Researcher: The target is thioredoxin from Tritrichomonas foetus. The site spans a helical stretch, neighbouring strands and nearby loops, and the binder is a nanobody.

Target sequence: MNLDNFIDFNENKEKITEKIKSTNGLVVVDFMSPTCSDCRRLAAGLPSVVKAHPDVLFLAVDVSKVETARDDWDIQHIPDVRFYKGSAEHIATIVEGLANQVEEKIRELK

Starting nanobody: QVQLQESGGGLVQPGGSLRLSCAASGTDISIMYMGWYRQAPGKERELVASIFGRSATDYAESVEGRFTISRDNVKNTLYLQMNSLKPEDTAMYYCRDESTGSWGQGTQVTVSS

How does the nanobody sit on this site?

Modeller: All structures and binding outcomes here are computed, not measured. Numbering is sequential along each chain, not by an antibody scheme. The nanobody's first binding loop, CDR1, lies across target L3, F6 and the helical stretch from R40 to V50. CDR2 reaches target D8, M32, P34 and R40, and CDR3 meets the backbone of target A44.

Researcher: The first round makes two swaps in CDR2, R54I/D58P. What happens?

Modeller: Computed binding goes down sharply. Binder R54 hydrogen-bonds to the backbone of target L3 and F6, while binder D58 forms a salt bridge with target R40. Neither new side chain can make those bonds, and proline also constrains the backbone, which together may be why the variant has no reliable placement. The starting design remains the running best.

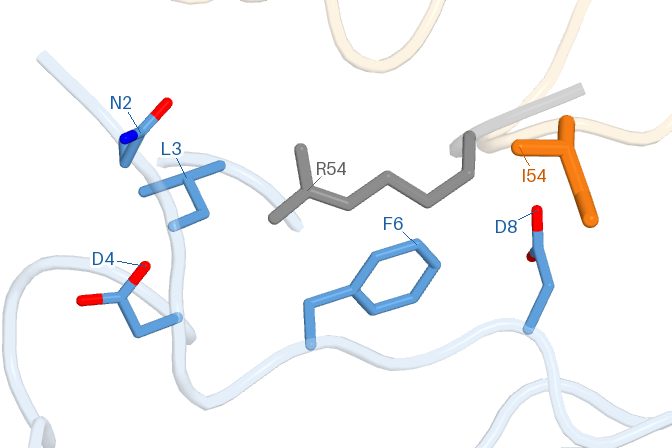
R54I beside target L3, F6 and D8, with the old side chain gray, the new one orange and target residues blue. In every panel, a dashed line is a polar contact in that particular model; the text follows the consensus of the predictions, so the two can differ.

Researcher: What about F52L/S55G, in the same loop?

Modeller: Predicted binding is much weaker, with no clear docking position. Binder F52 rests against target M32, P34, R40 and A43, and binder S55 hydrogen-bonds to target D8. Losing either the ring or the hydroxyl could be responsible.

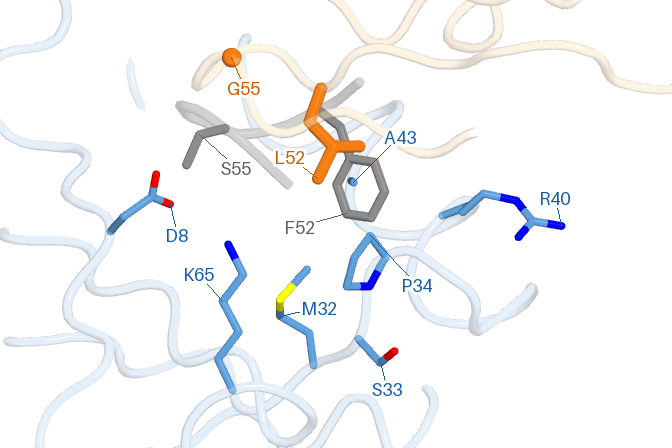
F52L/S55G with target D8, M32, P34, R40 and A43.

Researcher: And S55A/T57P?

Modeller: That pair is predicted to impair binding severely, leaving the new contacts uncertain. Alanine lacks the hydroxyl that serine offers target D8. Binder T57 only grazes target P34, but proline restricts the backbone and might distort CDR2.

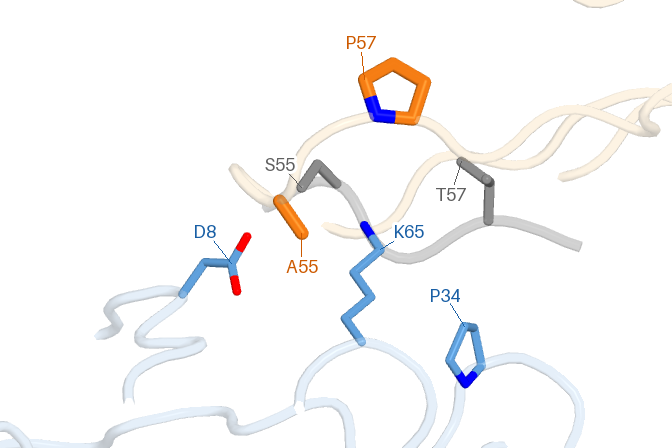
S55A/T57P near target D8, P34 and K65.

Researcher: How does T27D/S55N fare?

Modeller: Computed binding falls a long way, and no dependable complex emerges. Binder T27, in CDR1, has no lasting target contact. Asparagine at 55 may be too long to reproduce serine's bond to target D8, though the added charge at 27 could also matter.

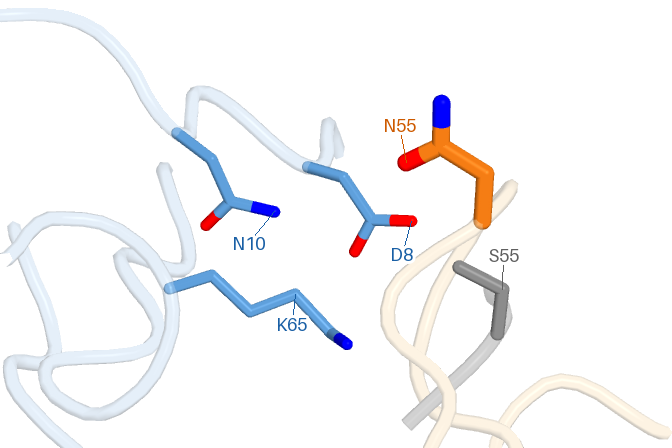
S55N with target D8, N10 and K65.

Researcher: What does F52L do alone?

Modeller: It is predicted to diminish binding greatly, and the nanobody's position becomes uncertain. Leucine is hydrophobic but smaller than phenylalanine, so in this design it may leave the surface around target M32, P34 and A43 underfilled.

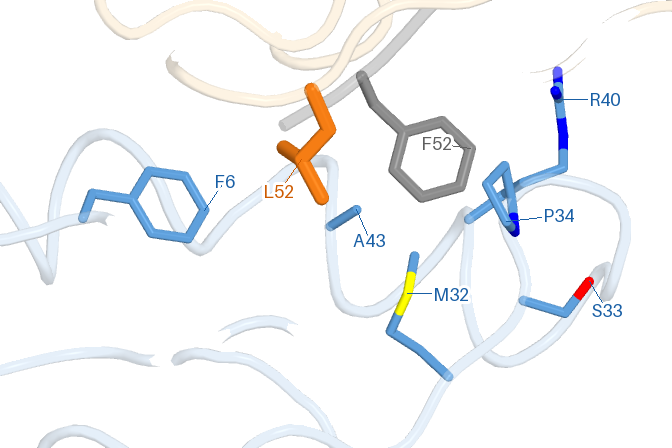
F52L among target M32, P34, R40 and A43.

Researcher: And G53F, next door?

Modeller: Predicted binding is far weaker. Binder G53 just brushes target F6. A ring could add hydrophobic contact, but it also demands room and limits backbone freedom. With no trustworthy placement for the variant, the contacts leave the cause open.

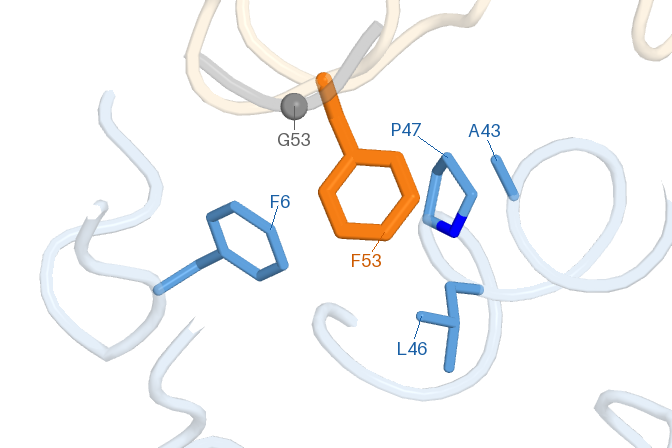
G53F overlaid on the earlier design's pose, with target F6, A43, L46 and P47.

Researcher: Over in CDR1, what comes of I31A?

Modeller: Computed binding drops steeply. Binder I31 nestles into a hydrophobic patch of target L3, F6, P47 and V50. Alanine is probably too short to span it, and the variant finds no definite position.

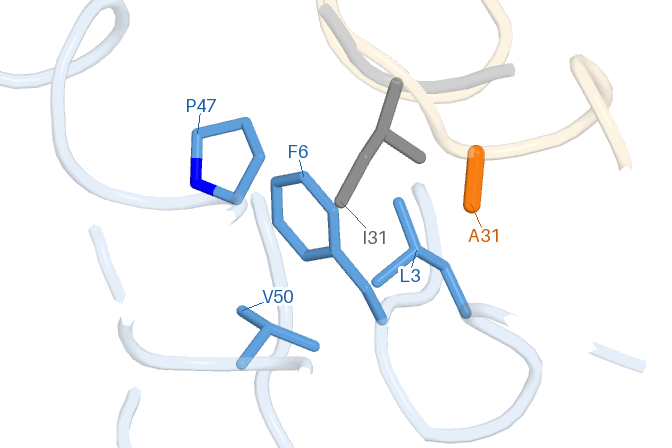
I31A against target L3, F6, P47 and V50.

Researcher: What about D28S/I31M?

Modeller: This is predicted to impair binding heavily, with no reliable new contacts. Binder D28 lies against target M1. Methionine keeps position 31 hydrophobic, but its flexible chain may fit the patch less well than branched isoleucine. Either swap could be the cause.

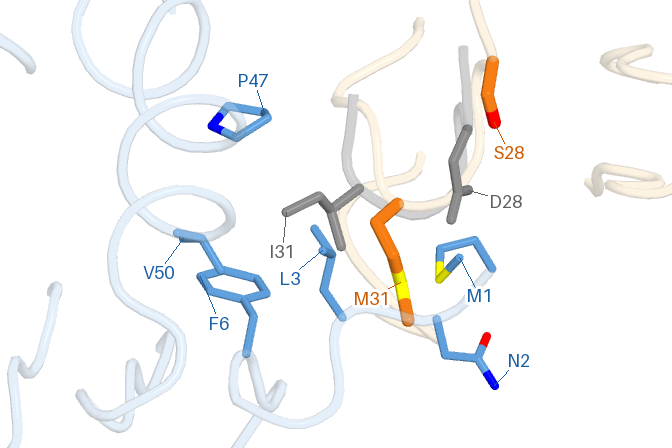
D28S/I31M with target M1, L3, F6, P47 and V50.

Researcher: How does S30F/D58A turn out?

Modeller: Predicted binding is much weaker, and the arrangement is unresolved. A bulky ring replaces binder S30, which only skims target M1 and L3. Alanine at 58 gives up the salt bridge to target R40 and has less reach toward target P34 and T35. Their effects cannot be separated.

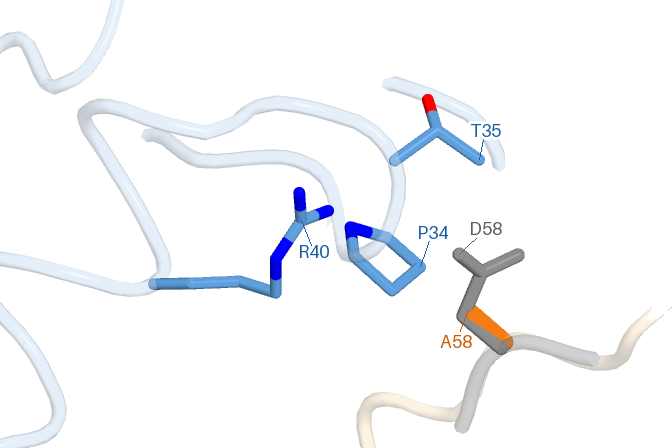
D58A beside target P34, T35 and R40.

Researcher: And A56W/D58Q in CDR2?

Modeller: Computed binding goes down, without a convincing docked structure. Both original residues touch target P34. Tryptophan may crowd that loop, while glutamine, being longer than aspartate, may fit poorly beside target T35 and R40.

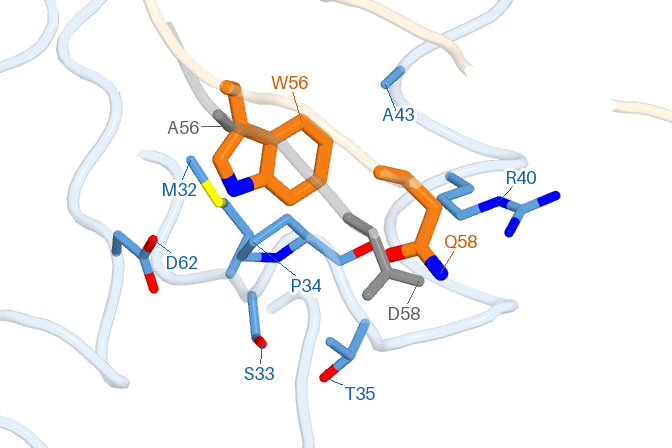
A56W/D58Q around target P34, T35 and R40.

Researcher: What is the effect of D28G?

Modeller: It is predicted to diminish binding greatly, and the variant cannot be placed with confidence. Binder D28's contact with target M1 hardly explains so large an effect. Glycine might make CDR1 too flexible.

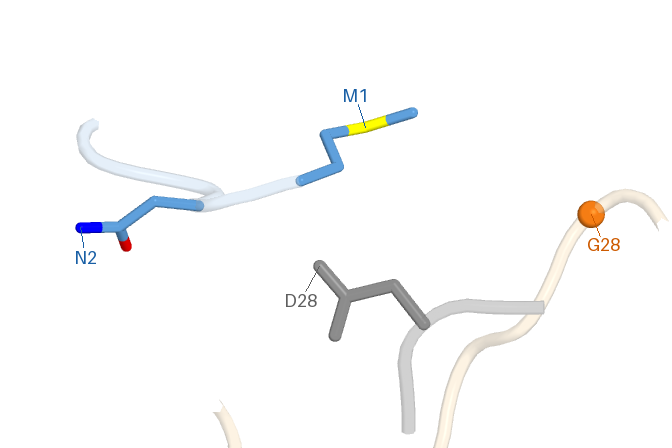
D28G overlaid on the earlier design's pose, near target M1 and N2.

Researcher: And D28Y/R54N?

Modeller: Computed binding falls sharply, with no settled orientation. Tyrosine adds bulk beside target M1, and asparagine probably lacks arginine's reach to the backbone of target L3 and F6. Both may contribute.

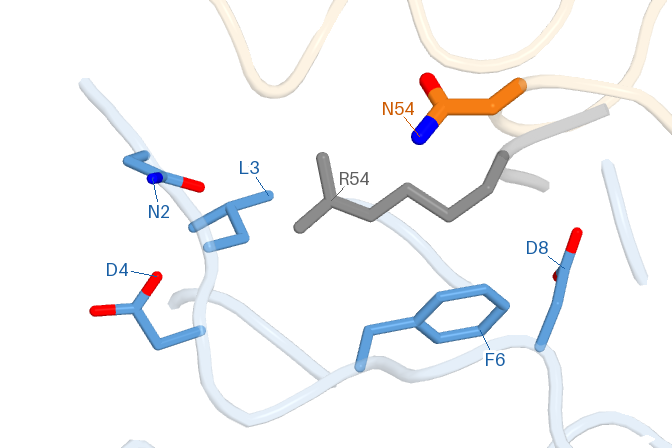
R54N overlaid on the earlier design's pose, with target L3, F6 and D8.

Researcher: What happens with G53F/S55N?

Modeller: Predicted binding is far weaker, and the new contacts are unclear. The pair adds a ring near target F6 and alters a hydrogen-bonding partner of target D8. Asparagine evidently does not offset the cost of G53F.

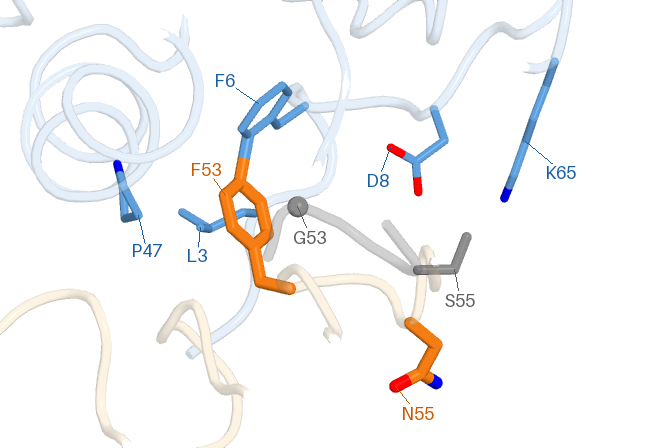
G53F/S55N with target F6, D8, P47 and K65.

Researcher: How does the round with S55K/S99E go?

Modeller: Computed binding goes down steeply, so the starting design is still the running best. Lysine's charge complements target D8, but its long chain probably cannot mimic the close hydrogen bond of binder S55. In CDR3, glutamate lacks the hydroxyl that binder S99 offers the backbone of target A44. The variant's placement is uncertain, and either swap could be at fault.

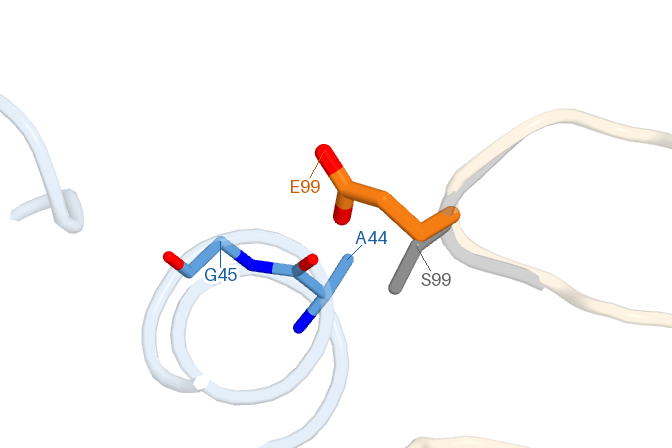
S99E overlaid on the earlier design's pose, beside target A44 and G45.

Researcher: And M32D/G53F, across the binder's CDR1 and CDR2?

Modeller: Computed binding goes up, making this the running best. Binder M32 rests on target P47, whereas its replacement D32 forms a salt bridge with target K51. Where glycine scarcely reaches target F6, binder F53 lies against target F6, M32, A43 and A60, a hydrophobic surface suited to a ring. The backbone of binder D28 gains a hydrogen bond to target K51, and binder Y33 meets target A43. Binder R54 loses its packing against target F6, and binder D58 leaves target T35.

Since G53F alone weakens predicted binding, binder D32 may help seat the loops so that the ring fits. M32D is not tried alone, so its share is unknown.

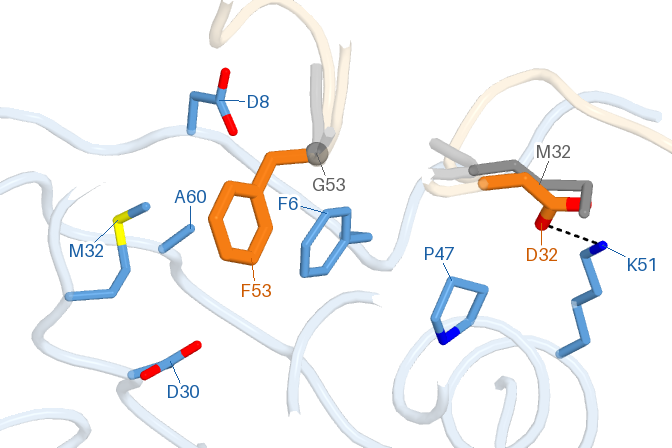
M32D/G53F with target F6, M32, P47, K51 and A60.

Researcher: With those two swaps carried forward, what does F52L/D58N do?

Modeller: It is predicted to improve binding and becomes the running best. Binder F52 touches target P34 and A43 going into this round, and L52 lies against target R40 and A43. Binder N58 trades aspartate's salt bridge with target R40 for contact with target P34 and T35. Elsewhere, binder F53 reaches target L46, the backbone of binder S55 bonds to target K65, and binder Y33 lets go of target A43.

F52L alone greatly weakens the starting design's predicted binding, so context seems to matter. With a ring now at binder 53, a smaller neighbour may fit better, although the gain could equally come from D58N.

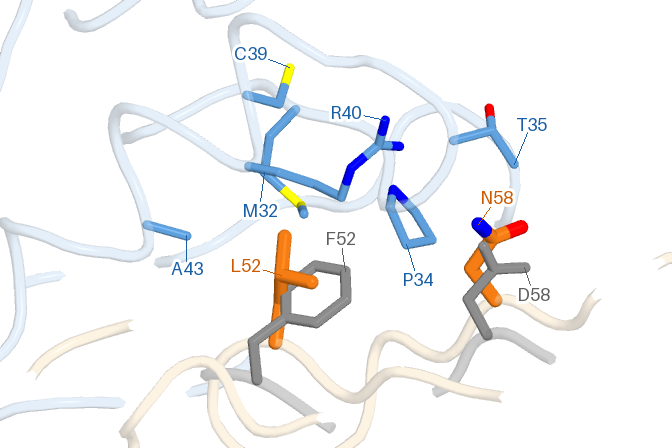
F52L/D58N among target P34, T35, R40 and A43.

Researcher: On top of that, how does L52I fare?

Modeller: Predicted binding is stronger, and the swap joins the running best. Leucine meets target R40 and A43, whereas isoleucine sits against target M32, P34 and A43. The two are the same size, but isoleucine branches closer to the backbone, which may suit this hydrophobic surface better. The gain comes even though binder S55 loses its backbone bond to target K65.

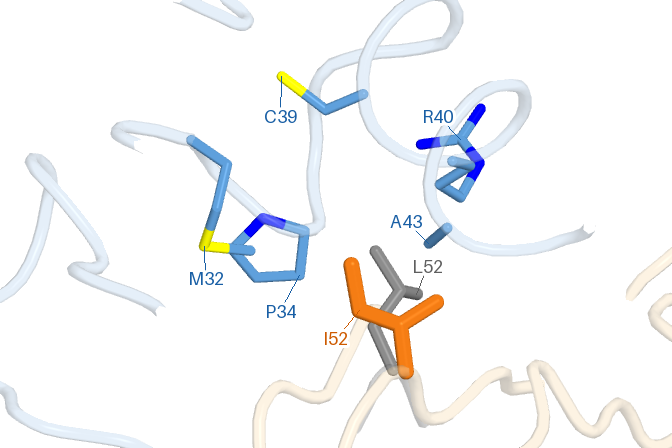
L52I with target M32, P34, R40 and A43.

Researcher: And R54Y/A56Y, also in CDR2?

Modeller: Those swaps are predicted to impair binding severely, so the running best is unchanged. Tyrosine is unlikely to reproduce binder R54's hydrogen bonds to the backbone of target L3 and F6, and a ring in place of binder A56 may crowd target P34. No dependable structure emerges to distinguish these possibilities.

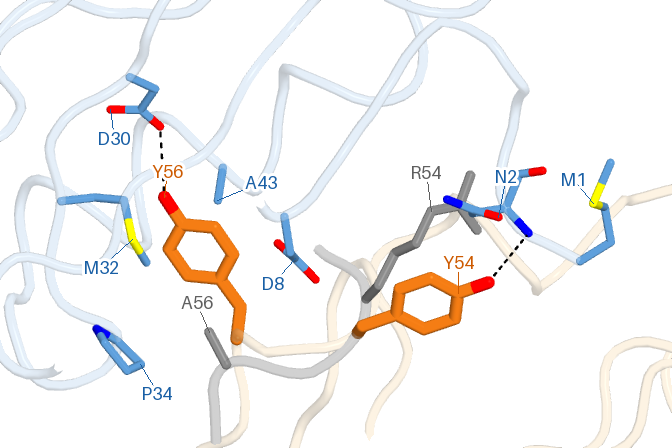
R54Y/A56Y near target D8, M32 and P34.

Researcher: Which design comes out best overall?

Modeller: The one carrying M32D/F52I/G53F/D58N. Its predicted binding is far stronger than that of the starting design, and its interface is modelled with confidence.

Final nanobody: QVQLQESGGGLVQPGGSLRLSCAASGTDISIDYMGWYRQAPGKERELVASIIFRSATNYAESVEGRFTISRDNVKNTLYLQMNSLKPEDTAMYYCRDESTGSWGQGTQVTVSS

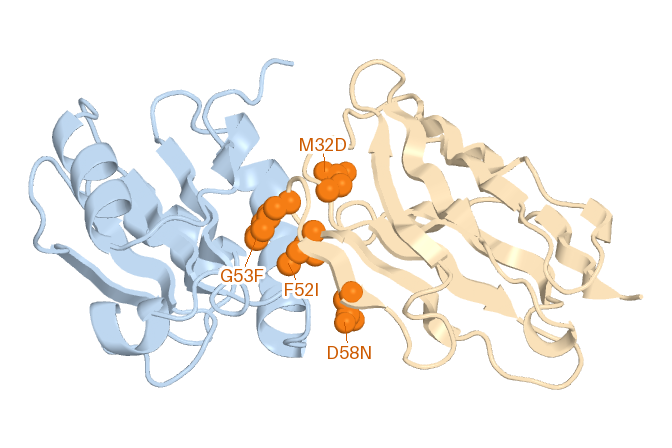
The whole final complex, with the target pale blue, the binder pale orange and the side chains that differ from the start as orange spheres.

Researcher: What does this target want from a binder?

Modeller: The predictions favor a closely fitted hydrophobic centre. Branched binder I31 covers target L3, F6, P47 and V50, and the ring of binder F53 lies on target F6, M32, A43, L46 and A60. Beside it, binder I52 fits target M32, P34 and A43. These choices appear linked: the ring at 53 is favored only alongside binder D32, and a smaller side chain at 52 only in designs with that pair and N58. In the final model binder D32 rests on target P47 without the salt bridge to target K51, so that bridge may not explain its value.

Around the centre, they favor keeping the hydrogen bonds: binder R54 to the backbone of target L3 and F6, binder S55 to target D8, binder Y33 to target R40, and binder S99 to the backbone of target A44. Binder D28, whose backbone bonds to target K51, is also worth keeping, while neutral asparagine serves at binder 58, beside target T35.

The predictions argue against alanine at binder 31 and glycine at 28. They also disfavor replacing binder R54 or S55, large rings at 56 and proline at 57 or 58, although that evidence comes only from paired swaps.